# Fitting a minibinder to a Variovorax RNA-binding protein

The starting design is a 93-residue minibinder that lays a three-stranded sheet against an RNA-binding protein from Variovorax, possibly a single domain of it.

Target sequence: MARLWLGNVESGVSEEEIGTFLMKFGFPAFSELQHVADDGSPLAVIVDFSNVDSEALRNLKERIHDLYWGKGRIVARVLKDDLA

Starting binder: HKLSKKQRKEQKRKNKIFVKRLKKSFGLSDKKAKKAVKILKNNLKSSKAFKKAGIKVAKLLNVKPRLLGYDDGFIALFIDPKTGKSVSQEFKN

In silico complex, binder last:
Amino acid sequence: MARLWLGNVESGVSEEEIGTFLMKFGFPAFSELQHVADDGSPLAVIVDFSNVDSEALRNLKERIHDLYWGKGRIVARVLKDDLA
Amino acid sequence: HKLSKKQRKEQKRKNKIFVKRLKKSFGLSDKKAKKAVKILKNNLKSSKAFKKAGIKVAKLLNVKPRLLGYDDGFIALFIDPKTGKSVSQEFKN
């Protein structure tokens, strides 16, 4: 299992749209997506991939990090640790 | 590990926005929100330092933390259990 943080996603973008965007850039279908609740800032999500190792995900992340999507440049980070 | 001049300026801009989000979402004074960000930004040298800083901030703000690491930095997510509101920020190192 590997986990991706996506930040600065325009509010109102659906889970389906996120999955479609990621698959366009060669990501597999995600197994789970968690929204970070936000009070008017751009959306952030954590995306889980059950059948991808972290190294493969790091290569795929480079395709989308800092790419324009909607009004801004998305932030993509491969998560290493859940510290707390 | 030294951020460029451009990267340092961008991080300062992000930190100012984060102060505003903390104030708005958690009803914090300017002083308390700035203190929280100062604690986090000064503790990026290791996972242990960031974890301790994030827990300290969570106690200061009376919120629940979720603290995450990636290759080049850390993410702090804070959730107010009373309202369900959350705020997050990345801190690149």
């Amino acid at each position: 299992m590997a986990r991706l943080w996506l930040g600065n996603v325009e509010s109102g973008v659906s889970e389906e749209e996120i999955g479609t965007f990621l698959m366009k850039f060669g990501f597999p279908a995600f197994s789970e997506l968690q929204h970070v609740a936000d009070d008017g800032s751009p959306l952030a999500v954590i995306v889980d991939f059950s059948n991808v190792d972290s190294e493969a995900l790091r290569n795929l992340k480079e395709r989308i990090h800092d790419l324009y999507w909607g009004k801004g440049r998305i932030v993509a980070r491969v998560l290493k640790d859940d510290l707390a | 590990h030294k951020l460029s001049k451009k990267q340092r300026k961008e991080q300062k801009r992000k930190n100012k926005i984060f102060v505003k989000r903390l104030k708005k979402s958690f009803g914090l004074s300017d002083k308390k929100a700035k203190k929280a960000v100062k604690i986090l930004k000064n503790n990026l040298k290791s996972s242990k330092a960031f974890k301790k800083a994030g827990i300290k901030v969570a106690k200061l703000l009376n919120v629940k933390p979720r603290l995450l690491g990636y290759d080049d930095g850390f993410i702090a997510l804070f959730i107010d259990p009373k309202t369900g509101k959350s705020v997050s920020q990345e801190f690149k190192n």

The binder's first strand pairs backbone to backbone with the target's tail, between Lys80 and Ala84. Binder residues Leu68, Ile75 and Ser88 rest on the target's Trp5, while the binder's first helix and third strand reach the target loop around Asp39.

Every structure and binding outcome here comes from computational prediction, and none has been measured. Each trial mutates the best binder so far, called the reference, and is judged against it.

## The sheet and the target's tail

Trial 1 is Gly69Gln, in the first strand, where glycine makes only backbone hydrogen bonds, to the target's Lys80 and Asp81. The mutant is predicted to bind more tightly and becomes the reference. Gln69 keeps the bond to Lys80 and, although the one to Asp81 drops out, now packs against Lys80 and Leu83. The likely gain is a side chain that covers the tail, and glutamine also favors a strand more than flexible glycine does.

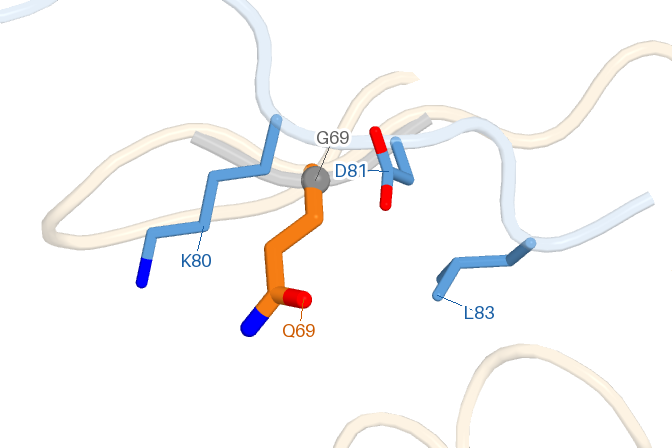
Gly69Gln beside the target's Lys80, Asp81 and Leu83, with the old side chain gray, the new one orange and target residues blue. Each close-up shows one of several predicted models, with close polar atoms joined by dashes; a bond that most other predictions lack is treated as absent in the text.

Trial 2 combines Lys24Leu, Pro65Ala and Glu90Ser. Lys24 has no lasting target contact, Pro65 grazes the target's Ala84, and Glu90 forms a salt bridge with its Arg77. By the model, this design is less likely to bind. Ser90 offers Arg77 a hydrogen bond in place of the charge pair, which may cost something, but the other mutations could also contribute.

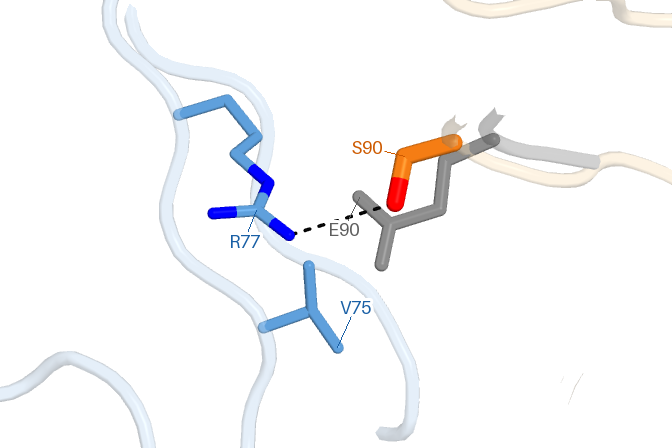
Glu90Ser with the target's Val75 and Arg77.

In trial 3, Leu77Phe changes a second-strand residue that lies against the target's Val36. Predicted binding weakens. Phenylalanine still touches Val36 but finds no new partner, so its larger, rigid ring perhaps fits less comfortably than leucine.

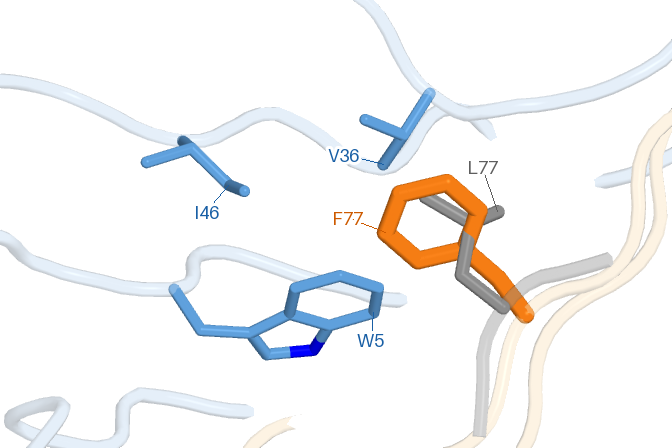
Leu77Phe near the target's Trp5, Val36 and Ile46.

Trial 4 brings Gln11Tyr, Ser47Lys and Ser88Tyr. Gln11 sits off the interface, Ser47 touches the target's Leu83 from the third helix, and Ser88 touches its Trp5 from the third strand. The model expects tighter binding, and all three mutations enter the reference.

Tyr88 spreads across the target's Trp5, Gly7, Ala37, Ser41 and Ala44 and hydrogen-bonds to the backbone of Asn8 and Pro42. An aromatic ring with a polar tip suits such a site, with small side chains around it and backbone groups available. Lys47 adds a salt bridge to the target's Asp81, while Tyr11 makes no steady contact. Nearby, the binder's Arg21 settles on the target's Pro42, and its Ser25 bonds to the backbone of Gly40. Glu90 loses its salt bridge, so that pair seems dispensable. Tyr88 is the most visible change, but the credit cannot be divided.

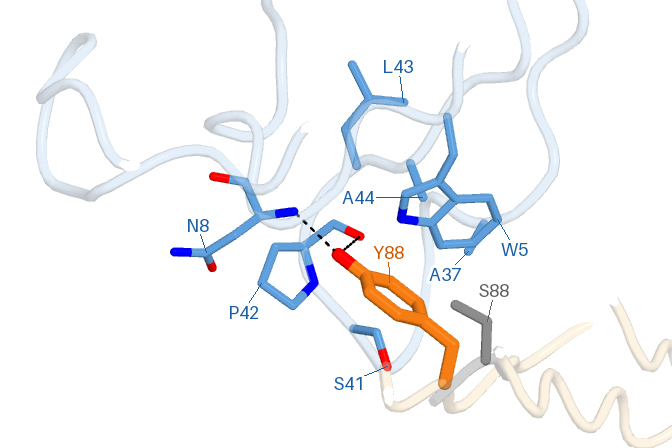
Ser88Tyr among the target's Trp5, Asn8, Ala37, Ser41, Pro42 and Ala44.

## The helices and the first strand

Trial 5, Asn15Gln, lengthens a first-helix residue that has no steady hold on the target. Predicted binding is about the same, and the reference stands. Gln15 makes no lasting contact either, as might be expected of so conservative a swap.

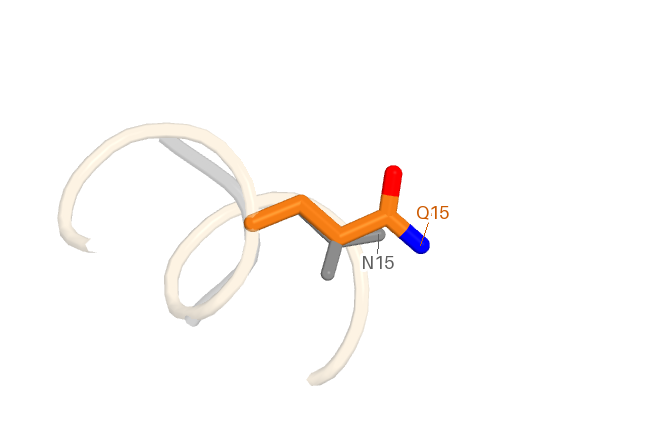
Asn15Gln, with no target residue close enough to draw.

Trial 6 pairs Lys47Thr with Tyr70Gln. Lys47 bridges to the target's Asp81 and touches Leu83, while Tyr70 leans on the target's Arg77. The pair is predicted to bind more weakly. Thr47 still touches Leu83 but cannot form the salt bridge, and Gln70 contacts Arg77 and Leu79 without an aromatic face to offer the arginine. Either loss could explain the result.

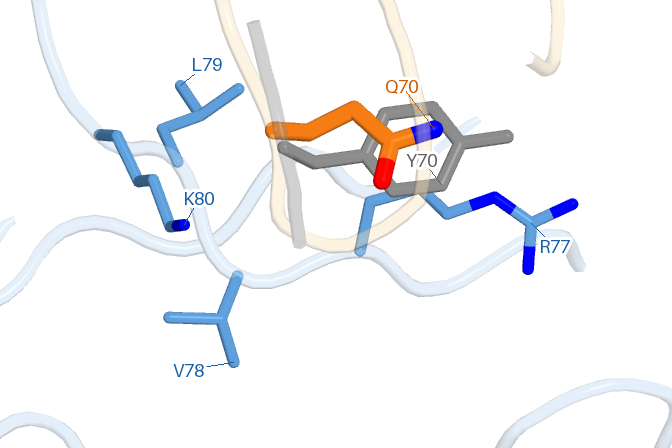
Tyr70Gln alongside the target's Arg77, Val78, Leu79 and Lys80.

Arg21Gln, trial 7, replaces the first-helix arginine that rests on the target's Pro42. The model rates this binder less likely to bind. Gln21 has no steady contact, and the binder's Ser25 and Ser86 lose hydrogen bonds to the target's Gly40 and Asp39, respectively. Arginine's long reach probably helps hold that loop against the binder.

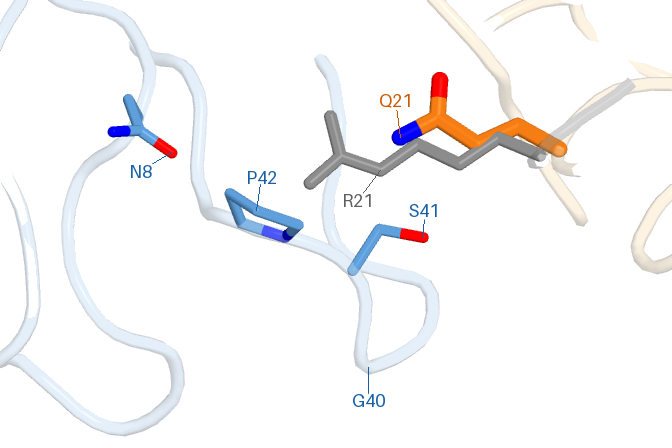
Arg21Gln facing the target's Asn8, Gly40, Ser41 and Pro42.

Trial 8 makes Lys35Glu and Asn42Lys in the second helix, where neither residue engages the target. Predicted binding hardly moves, so neither mutation is kept. The new side chains also stay clear, suggesting some tolerance for charge changes here.

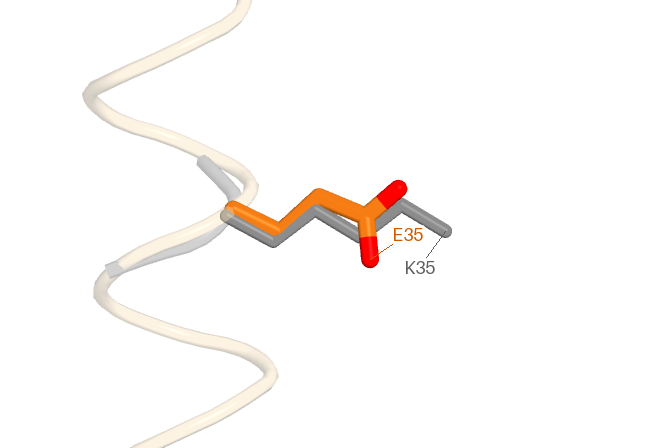
Lys35Glu, with no target residue near enough to show.

Trial 9 joins Arg66Glu with Gln69Gly. Arg66 hydrogen-bonds to the target's Gln34 but sits near the like charge of its Arg3. Gln69 now has backbone bonds to the target's Lys80 and Asp81 and packs on both, as well as on Leu83. The computed binding is far weaker. Glu66 gives up the Gln34 bond and meets another like charge, the target's Asp82, while Gly69 retains only the Lys80 backbone bond. With both charges nearby on the target, reversing the charge at 66 seems to relocate the repulsion just as the packing at 69 disappears.

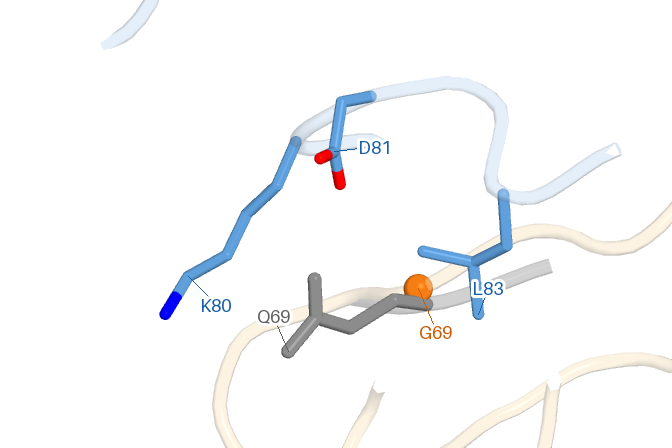
Gln69Gly next to the target's Lys80, Asp81 and Leu83.

## The third strand and the target's Asp39 loop

Trial 10 tests Gln69Gly, Ser86Ala and Glu90Ile. Gln69 covers the target's tail, Ser86 touches its Ala37 and hydrogen-bonds to Asp39 and Ser41, and Glu90 now bonds to its Trp5 and packs on Trp5 and Val75. The result is a design less likely to bind, by the model. Gly69 keeps only backbone bonds, Ala86 only the Ala37 contact, and Ile90 only packing on Trp5. Each position gives something up, so the cost may be shared.

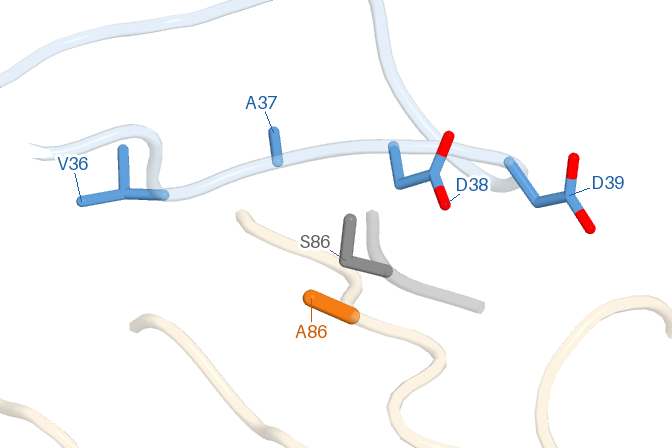
Ser86Ala with the target's Val36, Ala37, Asp38 and Asp39.

Trial 11 is Val87Ile, at a residue that just brushes the target's Gly40 and Ser41. Weaker binding is predicted. Ile87 only skims Ser41, while the binder's Arg21 leaves Pro42 for Ser41 and its Ser25 loses the Gly40 bond. The extra methylene apparently disturbs how the neighbors meet the loop.

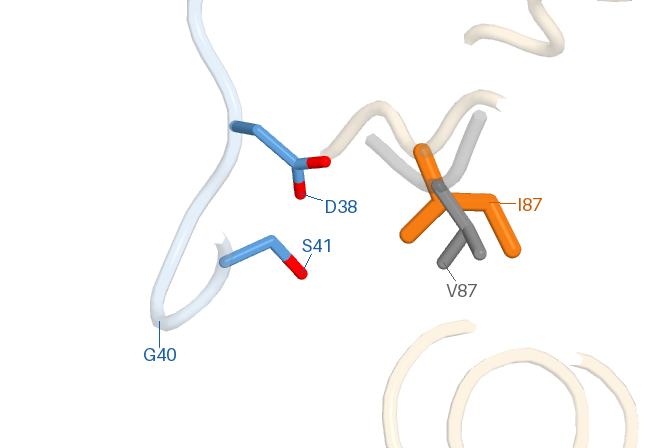
Val87Ile near the target's Asp38, Gly40 and Ser41.

Trial 12 groups Arg21Asp, Leu68Ile and Ser86Lys. Arg21 lies on the target's Pro42, Leu68 packs on its Trp5, Leu79 and Asp82, and Ser86 bonds to the loop. This combination is expected to bind more weakly. Asp21 trades Pro42 for a hydrogen bond to Ser41, Ile68 retains only Leu79, and Lys86 makes mere glancing contacts. Serine's small size and hydroxyl may be what fit position 86, though no mutation is isolated here.

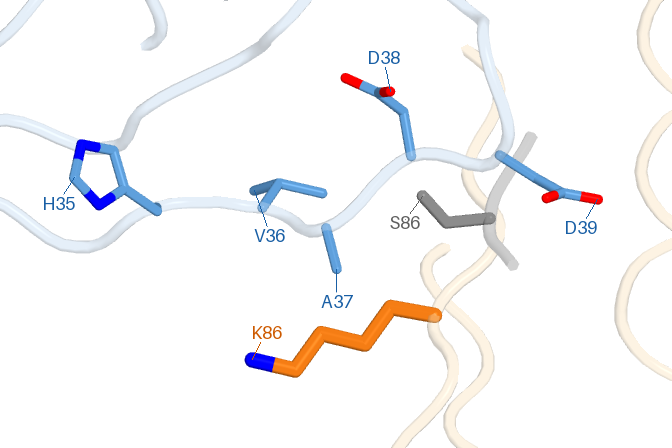
Ser86Lys beside the target's His35, Ala37, Asp38 and Asp39.

## Around the edges of the sheet

In trial 13, Asp71Glu extends a binder loop residue that packs against the target's Arg58 and forms a salt bridge with it. Predicted binding is essentially unchanged, and Asp71 stays. Glutamate preserves the bridge without the packing, so the charge probably matters more than the length.

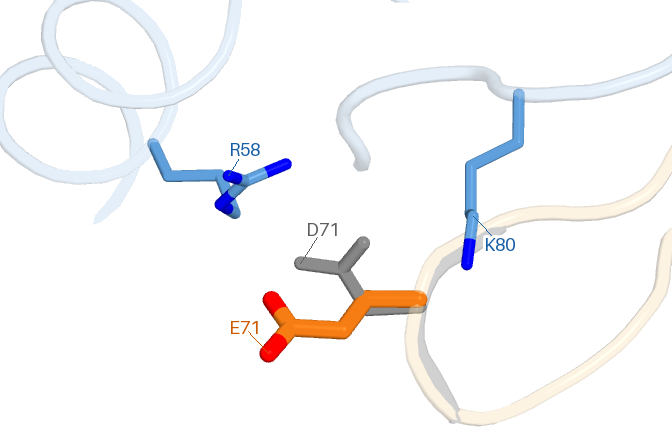
Asp71Glu with the target's Arg58 and Lys80.

Trial 14 combines Arg21Lys, Asn42Lys and Gln69Gly. Arg21 touches the target's Pro42, Asn42 is away from the interface, and Gln69 packs along the target's tail. By the model, binding becomes far less likely. Lys21 forms a salt bridge with the target's Asp38 but abandons Pro42, Lys42 remains unengaged, and Gly69 loses the side-chain packing. Since Asn42Lys appeared in a neutral trial, the other two are the likelier causes. Positive charge alone does not seem to replace Arg21.

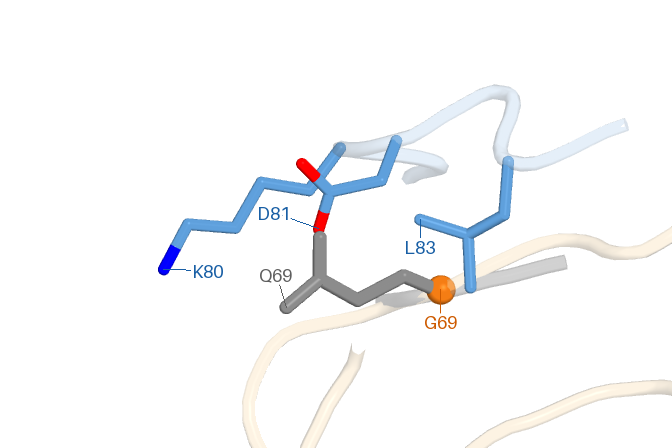
Gln69Gly against the target's Lys80, Asp81 and Leu83.

Trial 15 applies Gln69Gly, Tyr70Val and Tyr88His. On the target, these residues touch the tail, Arg77 and the site beside Trp5, respectively. Predicted binding falls sharply. Gly69 again keeps just its backbone bonds, and Val70 contacts Arg77 and Leu79. His88 touches only Trp5, suggesting that its shorter side chain cannot span the site, although the other mutations may add to the drop.

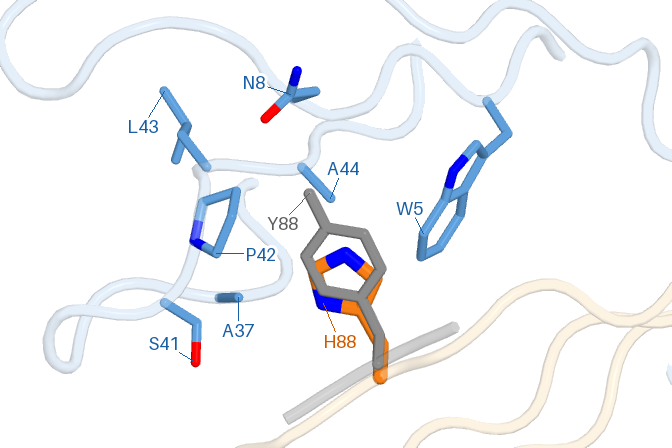
Tyr88His among the target's Trp5, Asn8, Ala37, Ser41, Pro42 and Ala44.

Trial 16 introduces Lys56Val in the third helix and Lys92His in the third strand. Neither lysine has a steady target contact in the reference. The design is predicted to bind more tightly and becomes the new reference. Neither replacement engages the target, and Tyr88 even loses a backbone hydrogen bond to the target's Ser41, so the contacts do not explain the gain.

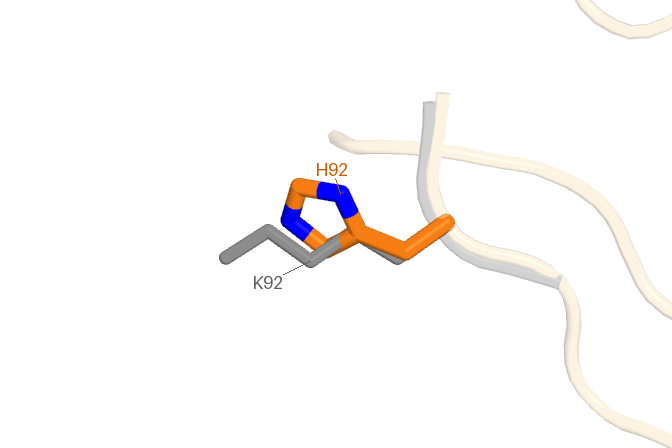
Lys92His, with no target residue within drawing range.

Trial 17 tries Pro65Ala, Asp71Ser and Tyr88Arg. Pro65 brushes the target's Ala84, Asp71 pairs with its Arg58, and Tyr88 fills the site beside its Trp5. The model predicts much weaker binding. Ala65 changes little, but Ser71 loses Arg58. Arg88 keeps the target's Trp5, Pro42 and Ala44 and gains a salt bridge to Asp38, yet gives up Gly7, Asn8, Ala37 and Ser41. The new charge pair apparently cannot offset the combined losses.

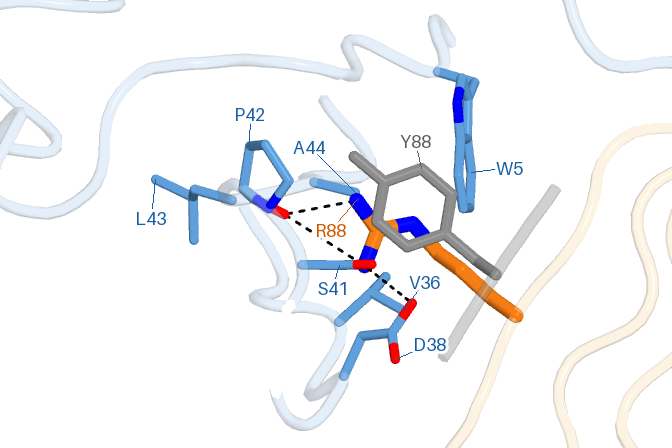
Tyr88Arg with the target's Trp5, Asp38, Ser41, Pro42 and Ala44.

## The whole interface

The best design is that of trial 16, carrying Gln11Tyr, Ser47Lys, Lys56Val, Gly69Gln, Ser88Tyr and Lys92His. It is predicted to bind far more tightly than the starting design, with a confidently modelled interface.

Final binder: HKLSKKQRKEYKRKNKIFVKRLKKSFGLSDKKAKKAVKILKNNLKSKKAFKKAGIVVAKLLNVKPRLLQYDDGFIALFIDPKTGKSVYQEFHN

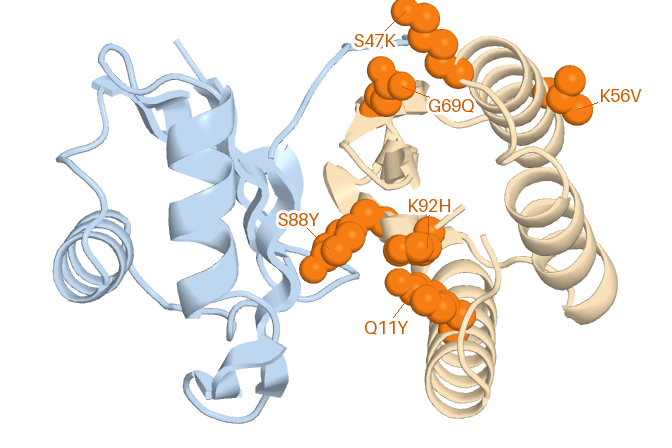
The whole final complex, with the target pale blue, the binder pale orange and side chains that differ from the start as orange spheres.

The predictions favor a binder whose first strand pairs with the target's tail, with a side chain such as glutamine at 69 to cover Lys80, Asp81 and Leu83. They also favor a large aromatic with a polar tip at 88, joining the binder's hydrophobic Leu68 and Ile75 around the target's Trp5. The target's Asp39 loop appears to want the binder's long Arg21 on Pro42 and its small, polar Ser25 and Ser86 alongside. At the edges, the favored designs have lysine at 47 for the target's Asp81, either acid at 71 for Arg58, arginine at 66 for Gln34 and tyrosine at 70 for Arg77, though the evidence for these comes mostly from combined mutations.

The clearest things to avoid, by the model, are glycine at 69, glutamine at 21, phenylalanine at 77 and isoleucine at 87. Combined trials also argue against lysine or aspartate at 21, glutamate at 66, and replacing Ser86 or Tyr88, even when a substitute brings a new salt bridge.